# Designing a minibinder against a Bacillaceae DUF4440 domain-containing protein

Target sequence: MDEQLQVKETILQLERSLLEDDTRLSTDAVGNLLTEDFLEHGSSGQSFSKVDIVTNGLDSVDLNIRDFDVRILSEDTVLATFRTCDAASGREQLRSSIWRYQPGGWRMLFHQGTPAE

Starting binder sequence: QRKLSYAEMTDEQIEERARQIFQAYKQSPNALSLKSLVEQSAESLRASLASEEGIIQALVKVLRLRRDRPKGAALSEEEAELEAFASDHLPMQ

The two are predicted to dock like this:
Amino acid sequence: MDEQLQVKETILQLERSLLEDDTRLSTDAVGNLLTEDFLEHGSSGQSFSKVDIVTNGLDSVDLNIRDFDVRILSEDTVLATFRTCDAASGREQLRSSIWRYQPGGWRMLFHQGTPAE
Amino acid sequence: QRKLSYAEMTDEQIEERARQIFQAYKQSPNALSLKSLVEQSAESLRASLASEEGIIQALVKVLRLRRDRPKGAALSEEEAELEAFASDHLPMQ
Repeated sequence: MDEQLQVKETILQLERSLLEDDTRLSTDAVGNLLTEDFLEHGSSGQSFSKVDIVTNGLDSVDLNIRDFDVRILSEDTVLATFRTCDAASGREQLRSSIWRYQPGGWRMLFHQGTPAE
Repeated sequence: QRKLSYAEMTDEQIEERARQIFQAYKQSPNALSLKSLVEQSAESLRASLASEEGIIQALVKVLRLRRDRPKGAALSEEEAELEAFASDHLPMQ
């Protein structure tokens, strides 16, 4: 129970950092949070690799996280699930991320967003 | 140090950023074709998105909206559709 809560808080802070300009606007900071084989399935059906993200950088967003939860899949793998709400549009998405523990810390292996009602 | 947010960008920097975003999109081996991008977009945007320059200008509009709009401000229907376009087609949105 304490391990579950500690992992949840750790991963939540990493997900929050990926929403902040200090991280998103630094390709080095974003790249340090992604595995080399990172993959995102975007809500349009487009895929994004780590190369796509670190070459081009991310843009600012204004998203709030709700319903954040984690499932410990193994000693080095966690599934995060949550909902985001875009503060400007009110648009919501259901999100999942897979995080891997590697030398230097947790890195995101996979991300997917699905539009929600 | 963090780089400029689009809230800090000039109009020229916004246009340059929009073009950079589109170039990155085109270079991705997993990018949707222009036809597929148009077909997946809201009908109101499809004429605008039917060319590369139209897509770049839609991105310019999105970035200007994000730069100029106060947090929590209501969006018009067109503005909401432009924000959805960005959310659906940009990484980690």

All structures and binding effects here are computed predictions, not measurements.

## Loop and helix contacts around target Leu25 and Ser47

Binder Lys3 and Asn30, both in loops, rest against target Leu25 and Ser47, while Tyr25 in binder helix 1 meets target Gln46. Does K3L+Y25Q+N30Y improve binding, or is it a liability?

Neither; it is predicted to be neutral, so the starting sequence remains the working design. Leu3 adds a backbone hydrogen bond to target Leu25 and reaches Gly57, Gln25 largely withdraws, and Tyr30 keeps its predecessor's partner. Gains and losses may cancel.

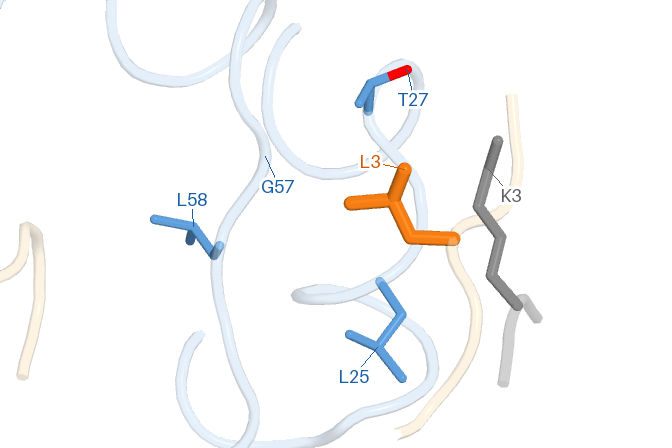
K3L, with the old side chain gray, the new one orange, and target Leu25, Thr27, Gly57 and Leu58 blue. In every panel, a dashed line is a polar contact in that particular model; some don't hold up in repeat predictions, and the text doesn't count them.

In binder helix 5, Ser87 hydrogen-bonds to target Arg91 and Gln93, and Asp88 bonds to target Ser43, Ser44 and Arg91. Binder Leu90, just beyond, grazes target Phe48 and Asp59. Would S87T+D88E+L90F lose grip?

Yes, its predicted grip loosens. The mutant cannot be placed reliably on the target, and no single mutation can be blamed.

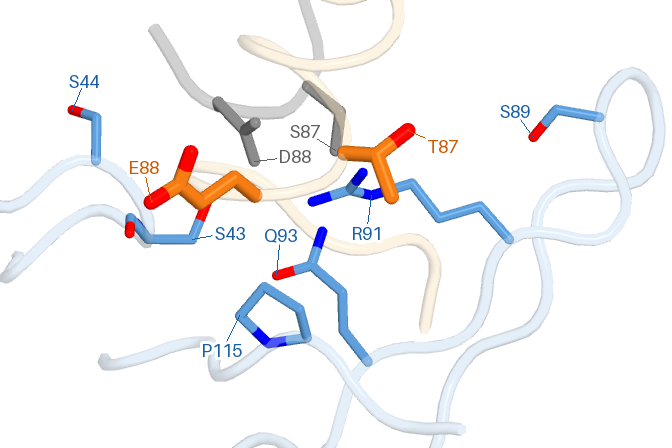
D88E and S87T laid onto the earlier pose, near target Ser43, Ser44, Arg91 and Gln93.

Binder Asn30 leans on target Ser47. Does binding get worse or better with N30Y alone?

Most likely neither, by prediction. The ring touches the same serine and finds no new partner, so its bulk seems to add little.

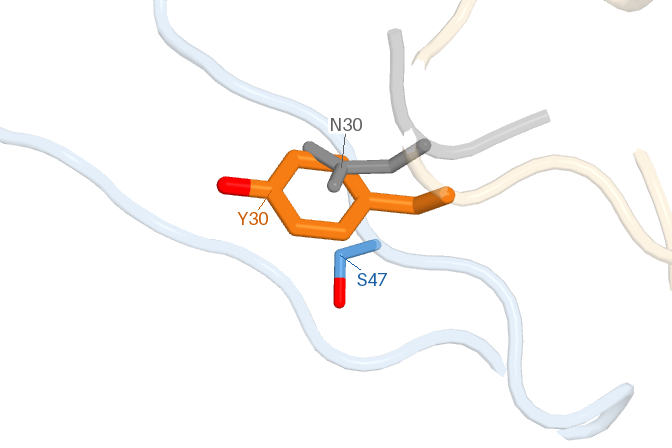
N30Y beside target Ser47.

Gln20, in binder helix 1, only brushes target Asn56. Does Q20F reduce the binder's hold?

Yes, the modelled hold is reduced. No dependable bound arrangement emerges, so contacts cannot explain why.

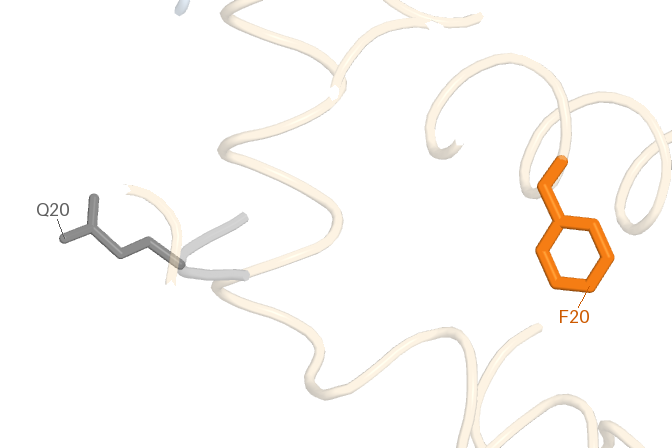
Q20F laid onto the earlier pose, with no target residue close enough to draw.

## Helix 5 beside target Asp86, Ser89 and Ser44

Glu83, in binder helix 5, lies near another negative charge, target Asp86. How does E83D stack up against the working design?

Far ahead in predicted binding, and it becomes the working design. Asp83 remains near that charge, but its shorter side chain may ease repulsion or let its neighbors settle. Binder Leu75 gains a backbone hydrogen bond to target Ala88, and the binder's last residue engages target Val61 and Gln93, although binder Ser87 loses its hydrogen bonds.

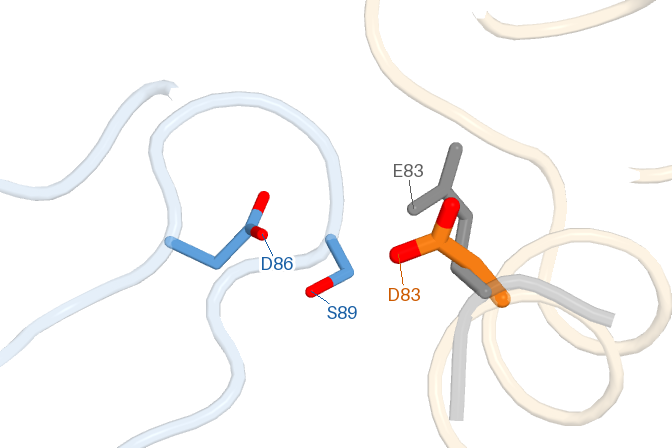
E83D near target Asp86 and Ser89.

Binder Ala80, a turn earlier, sits against target Ser89. Is A80R tolerated without loss of affinity?

No, predicted affinity is lost. Arginine hardly meets the serine, and binder Leu75 loses its new backbone bond. A small side chain probably lets this target loop approach more closely.

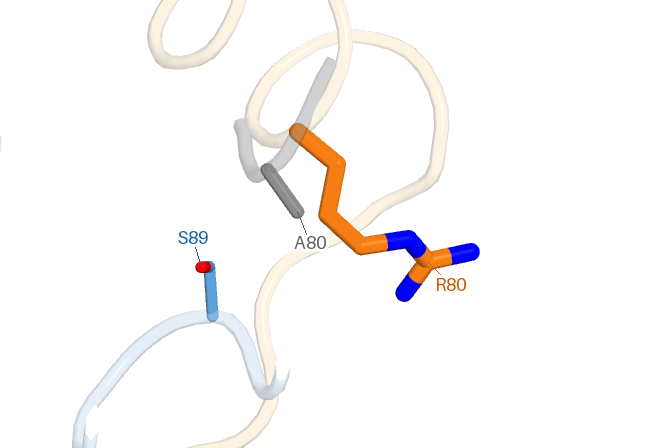
A80R beside target Ser89.

His89, in binder helix 5, rests on target Ser44; binder Ala42, in a loop, and Ala47, in helix 3, make no lasting contact. Does A42P+A47P+H89Q improve binding, or is it a liability?

It improves predicted binding, and all three mutations join the working design. Gln89 hydrogen-bonds to target Ser44, binder Tyr6 bonds to target Asp59, and binder Met92 reaches target Phe38. Glutamine may suit the serine better, and the prolines may stiffen the binder, but their contributions cannot be separated.

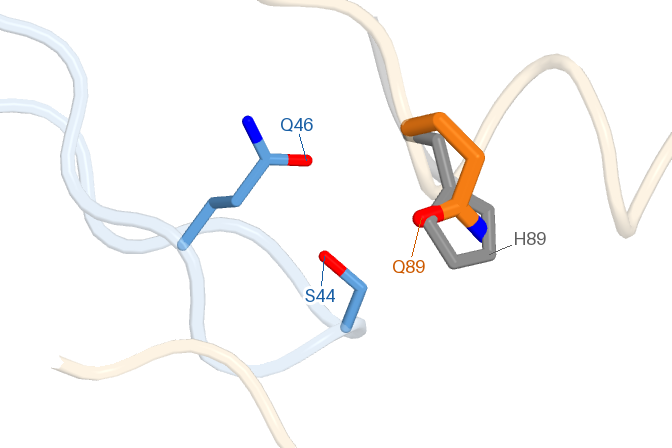
H89Q near target Ser44 and Gln46.

## The surfaces around target Asp59 and Arg91

Arg17, in binder helix 1, forms a salt bridge with target Asp59. Would R17M lose grip?

Yes, its grip is expected to loosen. Methionine only skims the aspartate, and binder Tyr6 loses its hydrogen bond there too. Length apparently cannot substitute for positive charge.

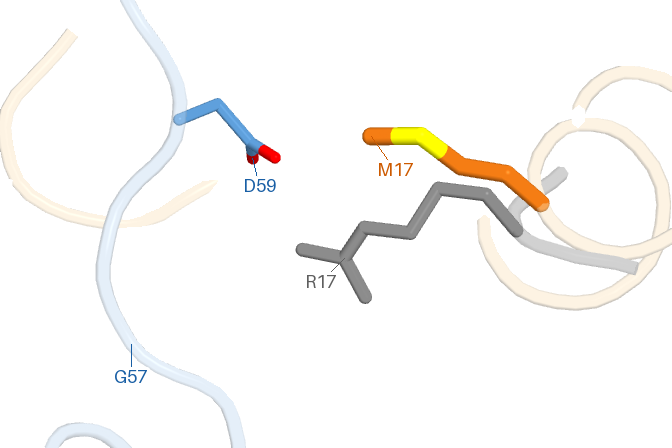
R17M near target Gly57 and Asp59.

Ala84, in binder helix 5, lies against target Arg91 and hydrogen-bonds to it through the backbone. Does binding get worse or better with A84Y?

Worse, the prediction says. Tyrosine still touches the arginine, but the hydrogen bond disappears, perhaps because the ring disturbs the spacing.

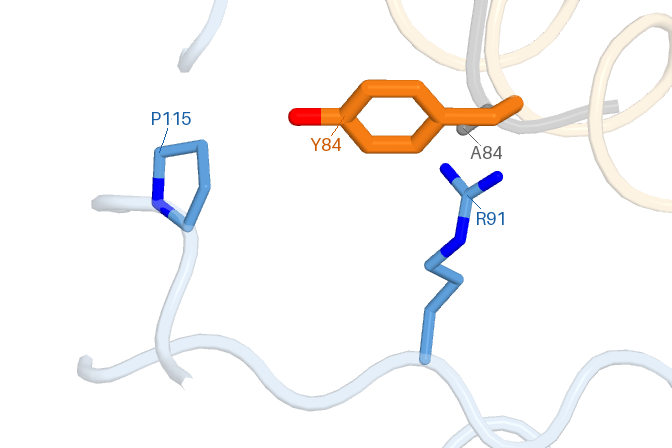
A84Y near target Arg91 and Pro115.

Binder Lys3 now contacts target Leu25, Asn56, Gly57 and Asp59, and binder Ala84 holds target Arg91. Met92, in the binder's tail, nestles among target Phe38, Leu58 and Met108, with backbone bonds to Arg24 and Glu40. Does K3F+A84R+M92F reduce the hold?

Yes, the computed hold weakens, and the binder shifts. Phe3 gives up a salt bridge, Arg84 trades its backbone bond for a bond to target Ser89, and Phe92 leaves the pocket. Any of these could contribute.

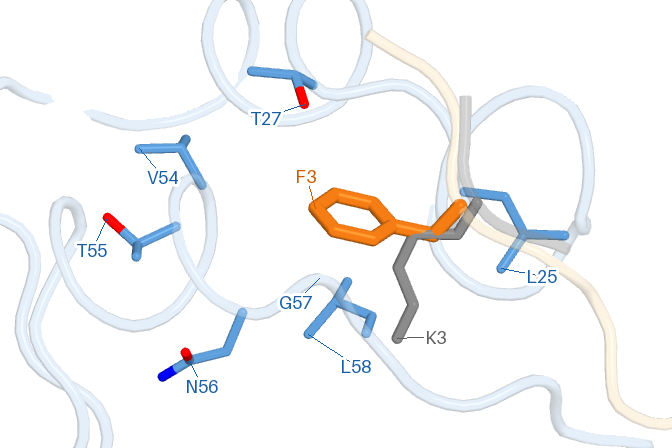
K3F near target Leu25, Asn56 and Gly57.

Leu90, also in the binder's tail, lightly touches target Glu40, Phe48 and Asp59. How does L90F compare with the working design?

Far behind in predicted binding. The binder moves, Phe90 merely grazes target Ser44, and binder Tyr25, Leu75 and Ala84 lose interactions. The rigid ring may not fit where leucine does: sparse contact need not mean spare room.

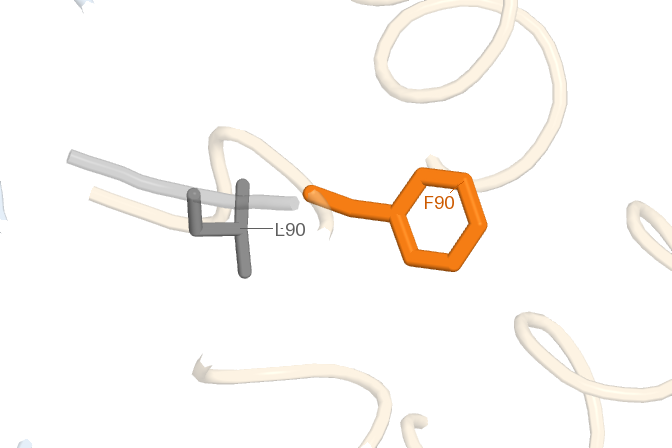
L90F, with the old binder laid onto the new pose and no target residue in range.

Binder Arg17 still pairs with target Asp59. Is R17I tolerated without loss of affinity?

No, predicted affinity falls sharply. Isoleucine makes no stable contact, the binder repositions, and its first residues release target Thr27 and Leu25 contacts. Both hydrophobic replacements point to the salt bridge; isoleucine's branching may additionally strain the helix.

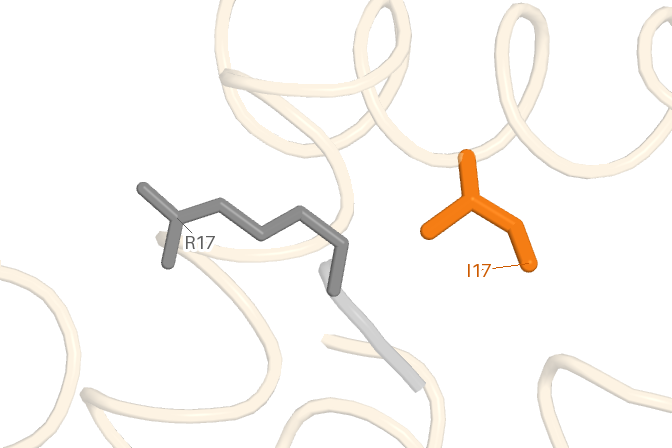
R17I, with the old binder laid onto the new pose and no target residue nearby.

Binder Lys3 spans target Leu25 and Asp59, binder Gln89 bonds to target Ser44, and Val62 in binder helix 4 has no regular partner. Does K3R+V62A+Q89H improve binding, or is it a liability?

It is a large predicted liability. Arg3 disengages, His89 lacks glutamine's hydrogen bond, and Ala62 stays off the target. The lost contacts are plausible causes, though this mutant isolates none.

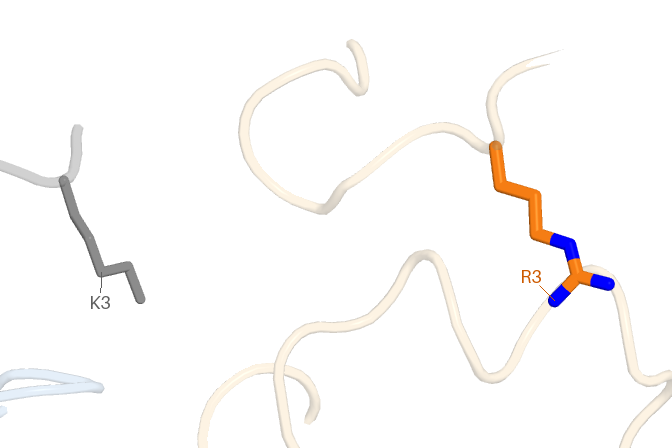
K3R, with the old binder laid onto the new pose and no target residue drawn.

## The interface edge and helix 4

Ser5, in the binder's opening loop, skims target Asp21, Leu25 and Ser60. Would S5L lose grip?

Yes, its modelled grip loosens, even though leucine settles against target Asp21 and Leu25. The contacts do not clearly explain this; covering a charged aspartate with a greasy side chain may carry a cost.

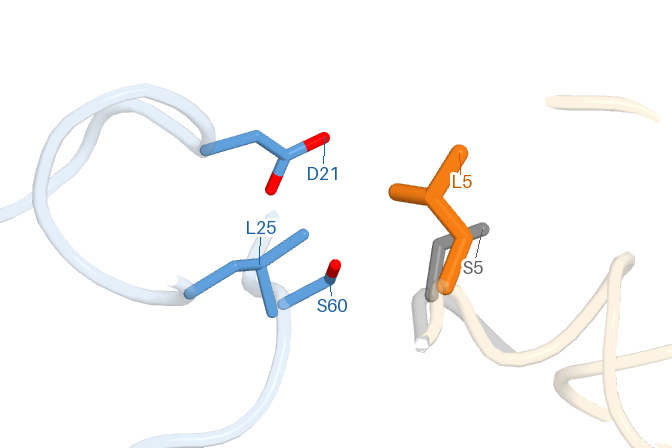
S5L near target Asp21, Leu25 and Ser60.

Binder Val62 makes no sustained contact with the target. Does binding get worse or better with V62A alone?

Better, by prediction, and the working design adopts it. Ala62 also stays clear, while binder Ala31 gains contact with target Gln46. The effect is presumably indirect, perhaps through helix packing, and suggests that K3R+V62A+Q89H suffers from one or both of its other mutations.

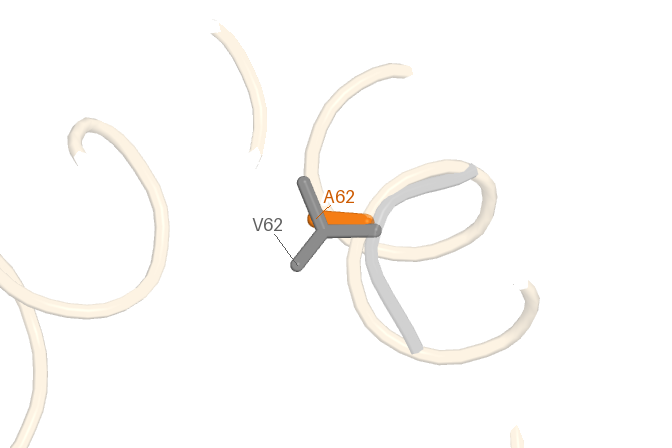
V62A, with no target residue close enough to draw.

## The target's Phe38 pocket and Ser43 loop

Binder Lys3 touches target Leu25 and Gly57, binder Asp83 neighbors target Asp86, and binder Met92 occupies the target's Phe38 pocket. Does K3R+D83E+M92F reduce the hold?

Yes, the predicted hold is greatly reduced. Arg3 forms a salt bridge with target Asp59 and Phe92 additionally reaches target Ile53 and His111, but backbone bonds to target Thr27 and Gly45 vanish. Glu83 makes no lasting contact. Undoing E83D is a likely contributor, given that mutation's effect alone.

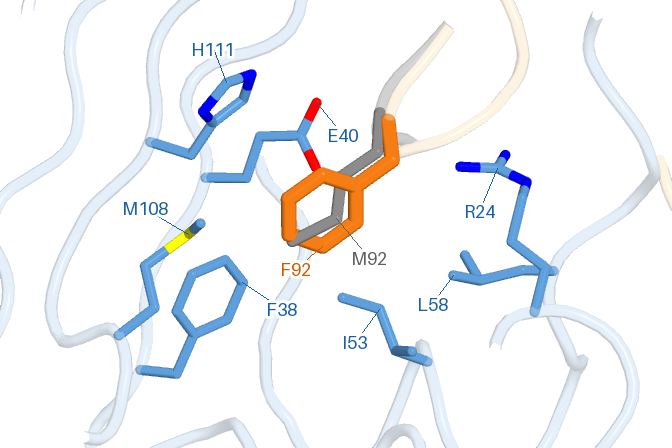
M92F among target Phe38, Ile53, Leu58, Met108 and His111.

Asp88, in binder helix 5, hydrogen-bonds to target Ser43 and Ser44 and forms a salt bridge with Arg91. How does D88L stack up against the working design?

Behind it in predicted binding. Leucine makes only a backbone bond to target Gln46. Losing the carboxylate, which serves both a serine and an arginine, probably outweighs the contacts gained elsewhere.

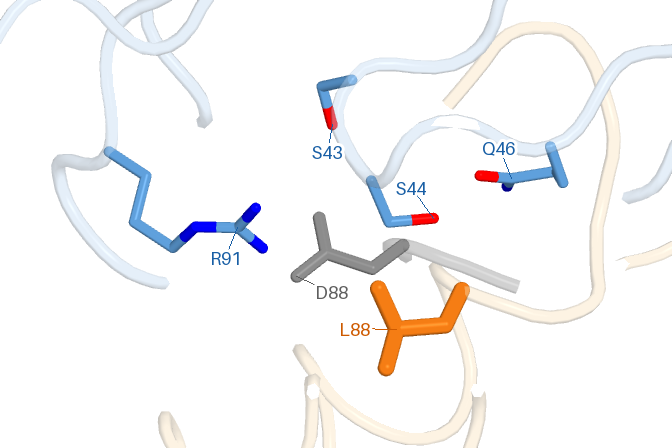
D88L near target Ser43, Ser44, Gln46 and Arg91.

## The whole interface

The best design carries A42P+A47P+V62A+E83D+H89Q and is predicted to bind far better than the start.

Final binder sequence: QRKLSYAEMTDEQIEERARQIFQAYKQSPNALSLKSLVEQSPESLRPSLASEEGIIQALVKALRLRRDRPKGAALSEEEAELDAFASDQLPMQ

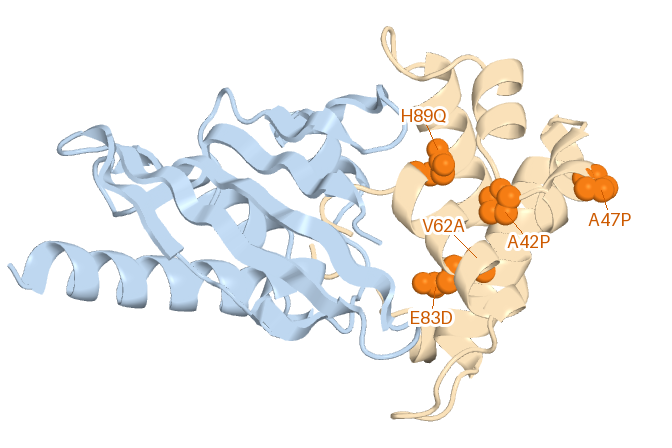
The final complex, with the target pale blue, the binder pale orange, and side chains that differ from the start as orange spheres.

The predictions favor complementary charges at two sites: binder Arg17 opposite target Asp59, and binder Asp88 opposite target Arg91 and Ser43. Along binder helix 5 they favor compact side chains, with alanine at 80 and 84 and, especially, aspartate over glutamate at 83. Binder Gln89 is favored alongside Pro42 and Pro47, and Ala62 helps without touching the target.

The binder's tail supplies hydrophobic contact, with Pro91 against target Phe48, Ile53 and Leu58, and Met92 against target Phe38, Leu58 and Met108. Phenylalanine at 92 appears only in losing combinations, so its own effect is unresolved. Backbone hydrogen bonds from binder loops to target Leu25, Thr27, Ser44, Gly45 and Ala88 extend the interface.

The predictions disfavor hydrophobic replacements for the binder's charges at 17 and 88, and the bulkier side chains tried at 5, 20, 80, 84 and 90, even where the original residue hardly meets the target.